Side-chain substitutions in an antibody Fv against a DUF7793 protein

The target is a DUF7793 domain-containing protein from Oceanospirillaceae: MSIRDTDQLPKPITRLGDDGIVYHDLTDLSHLSVDLMRFLYGQRLRLTGKARRPVVMLAQHILTVDFEVQLFASHPQILESTEAVAIVGTSFMLRHLTSMFLSYHAPGYPVALFDEVGEAKEWVLGGVKSSIKPQA

The starting Fv, with its heavy chain (HC) and light chain (LC) each numbered sequentially, is: VH: EVQLVQSGAEVKKPGSSVKVSCKASGGTSRNYEISWVRQAPGQGLEWMGVINPTQGFTDYAQKFQGRVTITADESTSTAYMELSSLRSEDTAVYYCARQDYYDGIEEPVYWGQGTLVTVSS VL: NFMLTQPHSVSESPGKTVTISCTRSSGDITLNGVQWYQQRPGSAPTTVIYRNTNRPSGVPDRFSGSIDSSSNSASLTISGLKTEDEADYYCQSPDYFGISWVFGGGTKLTVL

Here is the predicted structure of the unmutated complex.
């Protein structure tokens, strides 16, 4: 199931936590489209304006990603509003896609992959010390 | 219930500006957006732009970029739309439309009564 | 950008059911909510459906909205059609970012 399958009330995919972290909940999705990324940015803009924020993406089941997402993620507008991105997921495919993204389209903000949300939260709030390489 | 009351009809000369107000009552959300939409005689609805006063952003339709300015005064619960360099084709009814958000979930859009702006020489 | 396409006009007899379609030209219609507005002659629009299927307080339950992802379209259905339902109907959805709005061209409903 995804937000696309519900007619009643689309669940918020994006929320601002009390910790100041923007959470994108993609748990029910297997594919990340560029249209979805644009939607998530709009939700973030509505929650926090253009302020730079740490971001946690809950991507446990994401298997495929549109090529355009990599270009979108590197756009200057995203850089200006993004402090760091932690991606939560254990999929081999997600690790491969993240590694490729960082190798070929490295954005101007730190990106790292984590198995668990607790580790991701700690990293984006205080563990980000380098602009070069994410920790794993 | 959110209620929107707009300023009265205006007759303007080409080349001048008009500023339409939209006062809200009954709104309780601290996260809301006011859109401005116009309708020329016999035509459909045309979006002009939006303001989110709480998050401090605006956005304008490309057609109106450079001529429209949307502002808000939260202390009076009033939004404003100013359209400059008026032409006869700007003759239309101008509506404000408000959408409140609770926990990121959209409420129904509420519409103002409309403000007729007539541009004639 | 995308377009929302509606039939230009529809007509039906009192007591019958009418469906007005709204087809999105590109991008997934299910990502952003679809709103439906009723506009009677000389009046401001009013919301009859928001977020695809929800009715605001005061809108009769004979108005319903639906989404069909396979055709990338939304529909407004009015059952038990009444003469006061004669109006223009507009669908609207936010852009991909959920910020700016796109309106359909409008559908004139005639109740004969």
């Amino acid at each position: 199931m995804s937000i696309r399958d519900t007619d009643q009330l689309p669940k918020p995919i994006t929320r601002l936590g009390d910790d100041g972290i923007v959470y994108h909940d993609l748990t029910d999705l297997s594919h990340l489209s560029v249209d979805l990324m644009r939607f998530l940015y709009g939700q973030r803009l509505r929650l926090t304006g253009k302020a730079r924020r740490p971001v946690v993406m809950l991507a446990q089941h994401i298997l495929t990603v549109d090529f355009e997402v990599q270009l979108f993620a590197s756009h200057p507008q995203i850089l200006e509003s993004t402090e760091a991105v932690a991606i939560v997921g254990t999929s081999f495919m997600l690790r491969h896609l993240t590694s490729m993204f960082l190798s070929y389209h490295a954005p101007g903000y730190p990106v790292a992959l984590f198995d668990e949300v607790g580790e991701a939260k700690e990293w984006v709030l205080g563990g980000v010390k380098s602009s070069i390489k994410p920790q794993a | 219930e959110v209620q929107l009351v707009q300023s009265g009809a205006e007759v303007k000369k080409p080349g001048s500006s008009v500023k339409v107000s939209c006062k809200a009552s009954g709104g309780t959300s601290r996260n809301y957006e006011i859109s401005w939409v116009r309708q020329a005689p016999g035509q459909g609805l045309e979006w002009m732009g939006v303001i989110n006063p709480t998050q401090g952003f605006t956005d304008y339709a490309q057609k109106f970029q450079g001529r429209v300015t949307i502002t808000a005064d939260e202390s009076t619960s009033t939004a404003y739309m100013e359209l400059s360099s008026l032409r006869s084709e700007d003759t239309a009814v101008y509506y404000c439309a408000r959408q409140d958000y609770y926990d990121g979930i959209e409420e129904p859009v509420y519409w103002g009564q409309g403000t007729l702006v007539t541009v004639s020489s | 950008n995308f377009m929302l396409t509606q039939p230009h006009s529809v007509s039906e007899s009192p007591g019958k059911t009418v469906t007005i379609s709204c087809t999105r030209s590109s991008g997934d219609i299910t990502l952003n909510g679809v709103q439906w507005y009723q506009q009677r002659p000389g009046s401001a629009p009013t919301t009859v459906i928001y977020r695809n299927t929800n009715r605001p307080s005061g809108v009769p339950d004979r108005f319903s909205g639906s989404i069909d992802s396979s055709s990338n379209s939304a529909s407004l259905t009015i059952s038990g059609l009444k003469t006061e339902d004669e109006a223009d109907y507009y669908c609207q959805s936010p852009d991909y970012f959920g910020i700016s709005w796109v309106f359909g061209g409008g559908t004139k409903l005639t109740v004969l």

All structures and outcomes come from a model's prediction of each variant's interface, and none has been measured.

The first design changes LC phenylalanine 97 to tyrosine and is expected to be a weaker binder than the start. LC Phe97, in CDR-L3, lies against target Arg38, Tyr41 and Phe72. The tyrosine variant cannot be placed reliably, so we can only infer that the added hydroxyl suits this largely aromatic patch poorly. Phenylalanine stays.

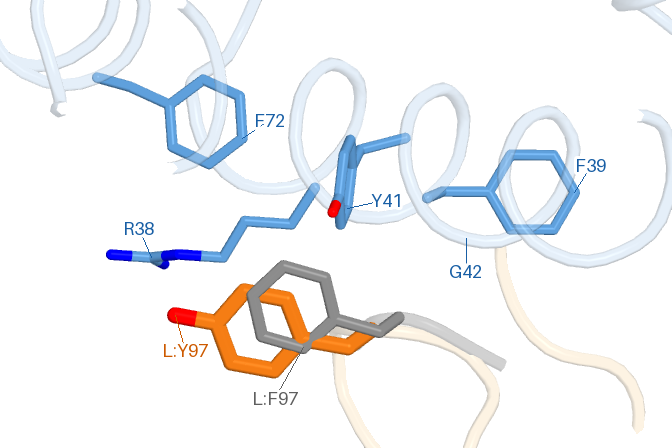
LC phenylalanine 97 (gray) to tyrosine (orange), laid onto the earlier design's pose, with target residues including Arg38, Tyr41 and Phe72 in blue. Dashes in these pictures mark polar contacts in a single prediction; the text goes by what most predictions agree on, which may be fewer bonds.

Changing LC asparagine 32 to proline, in CDR-L1, is computed to be favorable. The asparagine rests against target Phe39, whereas the proline only grazes that ring, and the Fv shifts on the target. The lighter contact does not explain the gain, which may come from removing a polar amide beside the ring or from reshaping the loop. This becomes the best design so far.

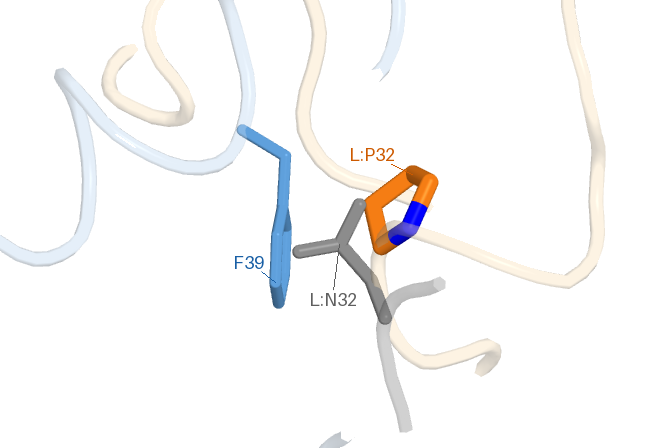
LC asparagine 32 to proline, with target Phe39.

The next design combines HC glutamine 55 to serine with HC isoleucine 105 to tryptophan, and the modelled interface deteriorates sharply. HC Gln55, in CDR-H2, contacts target Arg46 and Thr48 and hydrogen-bonds to the backbone of target Gly49. HC Ile105, in CDR-H3, meets target Leu9. The variant has no dependable pose. Serine may be too short or tryptophan too bulky, but their effects cannot be separated, and neither is kept.

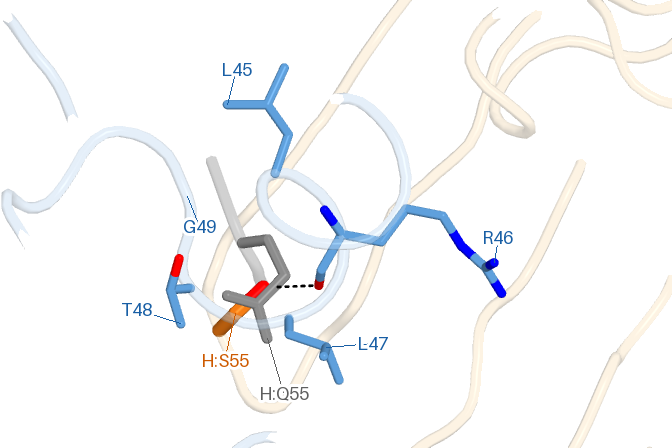
HC glutamine 55 to serine, with target Leu45 through Gly49.

With LC phenylalanine 97 to threonine, the Fv underperforms in silico by a wide margin. In the best design so far, LC Phe97 touches target Tyr41, Phe72, His75 and Gln77. No clear arrangement emerges for the variant, but a small, polar, branched side chain probably cannot cover the surface that the ring does. The substitution is dropped.

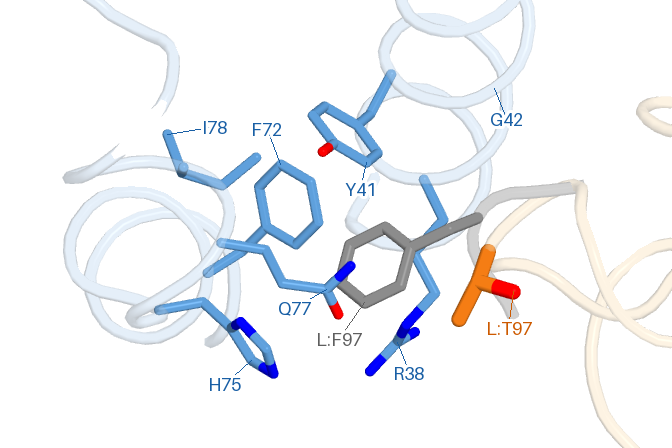
LC phenylalanine 97 to threonine, laid onto the earlier design's pose, with target Tyr41, Phe72, His75 and Gln77.

In CDR-L2, LC arginine 51 to tyrosine is expected to hurt. The arginine only brushes target Leu9, while the tyrosine finds no lasting contact and the pose moves. So faint a contact hardly accounts for the loss, though a rigid ring may alter how the neighboring loops sit. Arginine is retained.

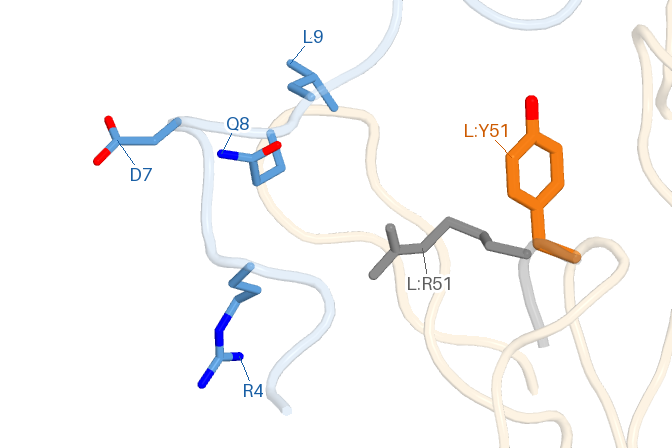
LC arginine 51 to tyrosine, with target Arg4, Asp7, Gln8 and Leu9.

HC phenylalanine 57 to tyrosine, in CDR-H2, is computed to be neutral. Either ring lies against target Leu45, suggesting that the shared aromatic surface does the work and the hydroxyl has room. The same exchange is unfavorable at LC position 97, which shows how much a conservative substitution depends on its surroundings. The best design so far keeps phenylalanine.

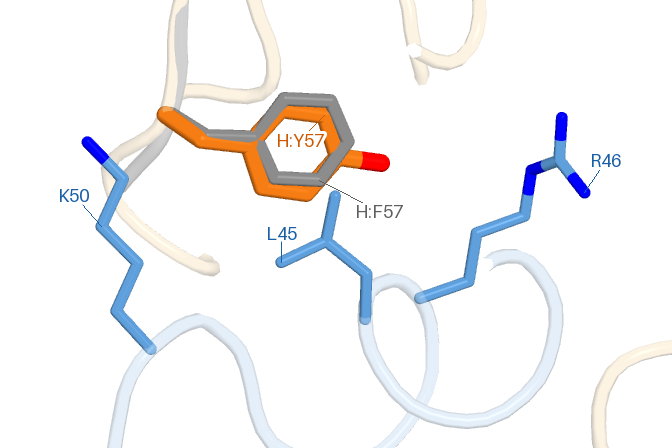
HC phenylalanine 57 to tyrosine, with target Leu45, Arg46 and Lys50.

Pairing HC glutamine 55 to asparagine with LC asparagine 54 to lysine leaves the modelled interface about as good as before. LC position 54, in CDR-L2, makes no steady contact with either side chain. The shorter HC Asn55 gives up the glutamine's contacts for a hydrogen bond to the backbone of target Arg46. As the pose adjusts, HC Asn52 replaces HC Asn31 as another partner of that backbone, and LC Ile99 settles against target Gly42. Gains and losses appear to cancel, and the pair is not carried forward.

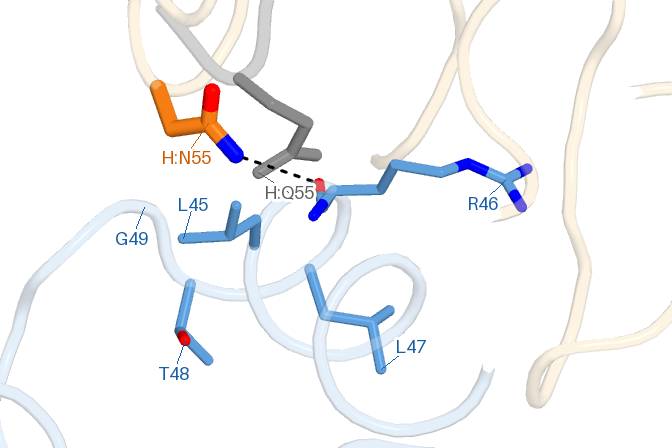
HC glutamine 55 to asparagine, with target Leu45 through Gly49.

A design carrying LC leucine 31 to isoleucine and LC phenylalanine 97 to methionine performs about the same in silico as the best design so far. LC Leu31, in CDR-L1, touches target Pro12, Asp35, Leu36 and Phe39, of which isoleucine keeps Leu36 and Phe39. LC Met97 holds on to target Tyr41 and reaches Arg38 but leaves Phe72, His75 and Gln77. HC Gln55 also gains a hydrogen bond to the backbone of target Arg46. Long and nonpolar, methionine seems a workable stand-in for phenylalanine, although the two substitutions could be offsetting each other. Neither is adopted.

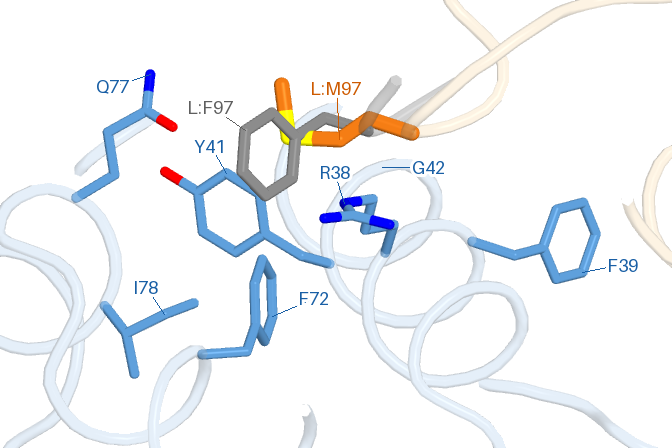
LC phenylalanine 97 to methionine, with target Arg38, Tyr41, Phe72 and Gln77.

HC isoleucine 105 to leucine is computed to be unfavorable. The isoleucine makes a nonpolar contact with target Leu9, and the leucine variant's placement is too uncertain to interpret. Because the two side chains are isomers, the difference probably lies in shape: branching next to the backbone may fit the target or support CDR-H3 better. Isoleucine remains.

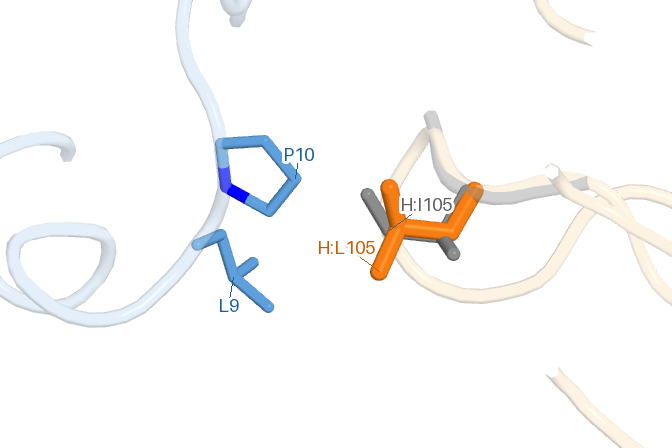
HC isoleucine 105 to leucine, with target Leu9 and Pro10.

When HC glutamine 55 to asparagine is combined with HC glutamate 106 to tyrosine, the modelled interface improves greatly. HC Asn55 hydrogen-bonds to the target backbone at Arg46 and Leu47 instead of Gly49, and still touches Thr48. In CDR-H3, HC Glu106 has no stable partner on the target, whereas the tyrosine lies against target Arg46 and hydrogen-bonds to both it and Gln43. Tyrosine suits such a site because it offers a flat face to the arginine along with a polar tip.

The pose changes too. HC Asn52 takes over from HC Asn31 at the backbone of target Arg46, and HC Phe57 now reaches that arginine. HC Tyr101 loses its packing and hydrogen bond there and moves onto target Leu47. Since HC Asn55 is neutral in its earlier pairing, the tyrosine plausibly matters, but it is not tested alone and the two may cooperate. Both join LC Pro32 in the best design so far.

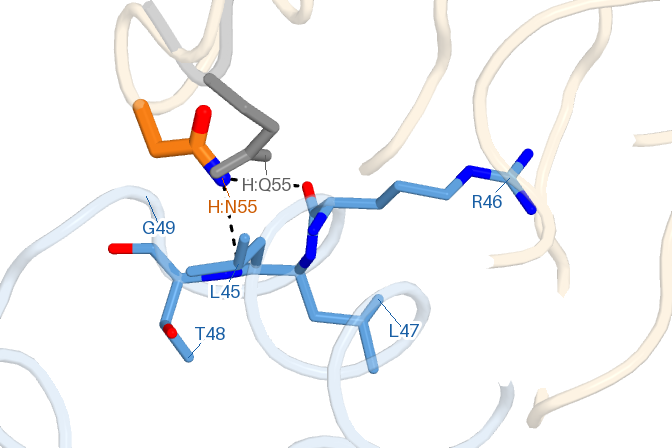
HC glutamine 55 to asparagine, with target Arg46, Leu47, Thr48 and Gly49.

LC proline 32 to leucine is expected to give a stronger binder. In the current pose proline sits against target Phe39, and leucine does likewise, while HC Asn31 picks up a hydrogen bond to the backbone of target Leu47. The progression from asparagine through proline to leucine suggests that the target ring favors a more hydrophobic neighbor. Leucine is carried forward.

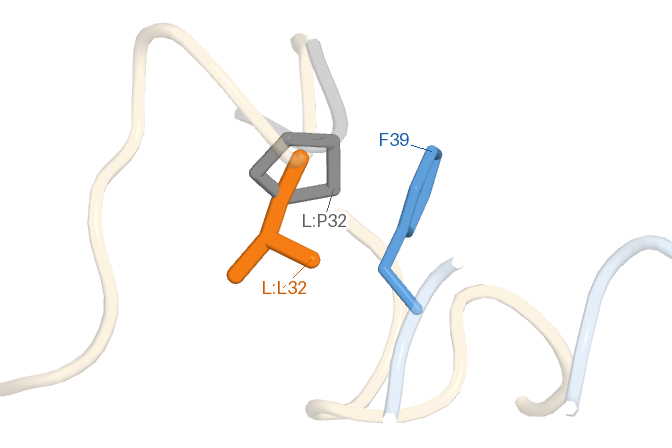
LC proline 32 to leucine, with target Phe39.

Together, HC asparagine 55 to tyrosine and HC tyrosine 106 to leucine are expected to hurt badly. They remove both the amide that bonds to the backbone of target Arg46 and Leu47 and the ring that rests on Arg46, and the model settles on no trustworthy pose. Crowding at HC position 55, loss of the aromatic face at HC position 106, or both could be responsible. The pair is discarded.

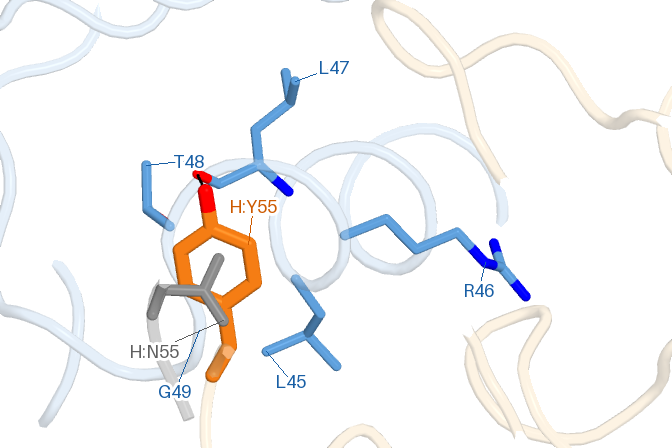
HC asparagine 55 to tyrosine, with target Leu45 through Gly49.

The design with HC asparagine 31 to serine and LC glycine 98 to histidine strongly underperforms in silico. In CDR-H1, serine loses the asparagine's hydrogen bond to the backbone of target Leu47. In CDR-L3, the glycine backbone bonds to target Gln43 and Arg46, whereas histidine merely skims target Gln77. The Fv shifts, so that HC Glu33 no longer packs against target Arg46, HC Asn55 loses its bond to that residue's backbone, and HC Phe57 leaves target Leu45. A side chain at LC position 98 may block the loop's close approach, though the serine could share the blame. Neither is kept.

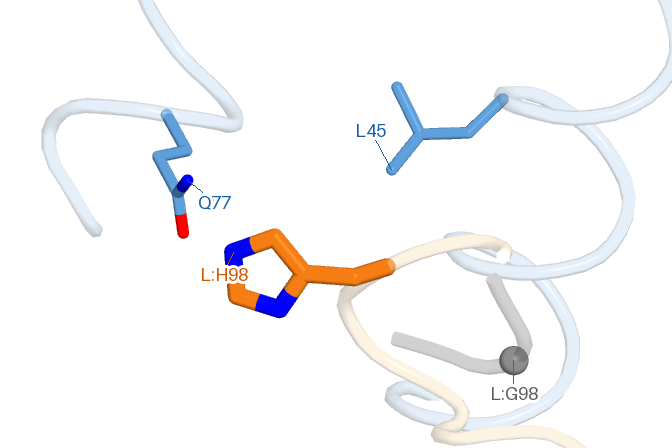
LC glycine 98 to histidine, with the old binder laid onto the new pose, beside target Leu45 and Gln77.

HC tyrosine 106 to tryptophan is expected to make little difference. In the best design so far, the tyrosine lies on target Arg46 without its earlier hydrogen bonds. Tryptophan preserves that contact and extends to target Leu47, and HC Gln99 gains a hydrogen bond to target Arg46. The extra contacts bring no clear advantage, which suggests that either aromatic face suffices. Tyrosine stays.

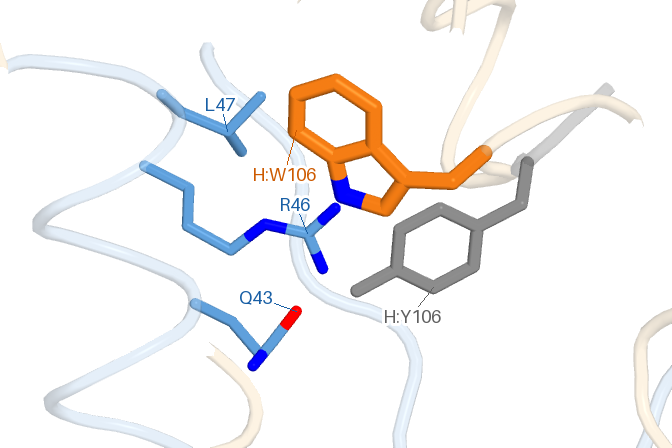
HC tyrosine 106 to tryptophan, with target Gln43, Arg46 and Leu47.

The best design overall differs from the start by HC glutamine 55 to asparagine, HC glutamate 106 to tyrosine and LC asparagine 32 to leucine. Its interface is modelled with confidence, and it is expected to be a much stronger binder than the start.

Its sequence is: VH: EVQLVQSGAEVKKPGSSVKVSCKASGGTSRNYEISWVRQAPGQGLEWMGVINPTNGFTDYAQKFQGRVTITADESTSTAYMELSSLRSEDTAVYYCARQDYYDGIYEPVYWGQGTLVTVSS VL: NFMLTQPHSVSESPGKTVTISCTRSSGDITLLGVQWYQQRPGSAPTTVIYRNTNRPSGVPDRFSGSIDSSSNSASLTISGLKTEDEADYYCQSPDYFGISWVFGGGTKLTVL

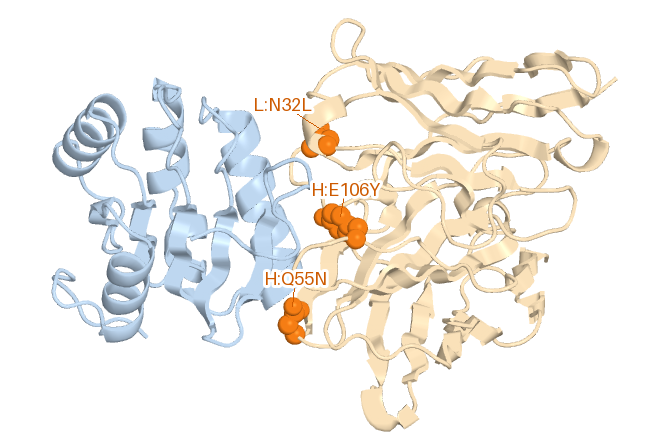
The whole final complex, with the target in pale blue, the Fv in pale orange and the side chains that differ from the start as orange spheres.

The predictions favor a binder that surrounds target Arg46 and grips the backbone at the end of its helix. HC Glu33 supplies a salt bridge to the arginine, while HC Phe57, HC Tyr106 and LC Ile99 pack around it. Aromatic residues serve well here, with phenylalanine or tyrosine at HC position 57 and tyrosine or tryptophan at HC position 106. The short amides of HC Asn31, Asn52 and Asn55 bond to the target backbone at Arg46 and Leu47, and LC Gly98 brings its own backbone up to target Gln43 and Arg46.

Elsewhere the predictions favor nonpolar side chains of suitable shape. These are leucines at LC positions 31 and 32 against target Phe39, isoleucine at HC position 105 against target Thr6 and Leu9, and phenylalanine, or perhaps methionine, at LC position 97 against target Arg38 and Tyr41. They disfavor tyrosine or threonine at LC position 97, tyrosine at LC position 51 and leucine at HC position 105. Serine or tyrosine at HC position 55, serine at HC position 31, tryptophan at HC position 105, leucine at HC position 106 and histidine at LC position 98 also call for caution, although each is seen only alongside another substitution.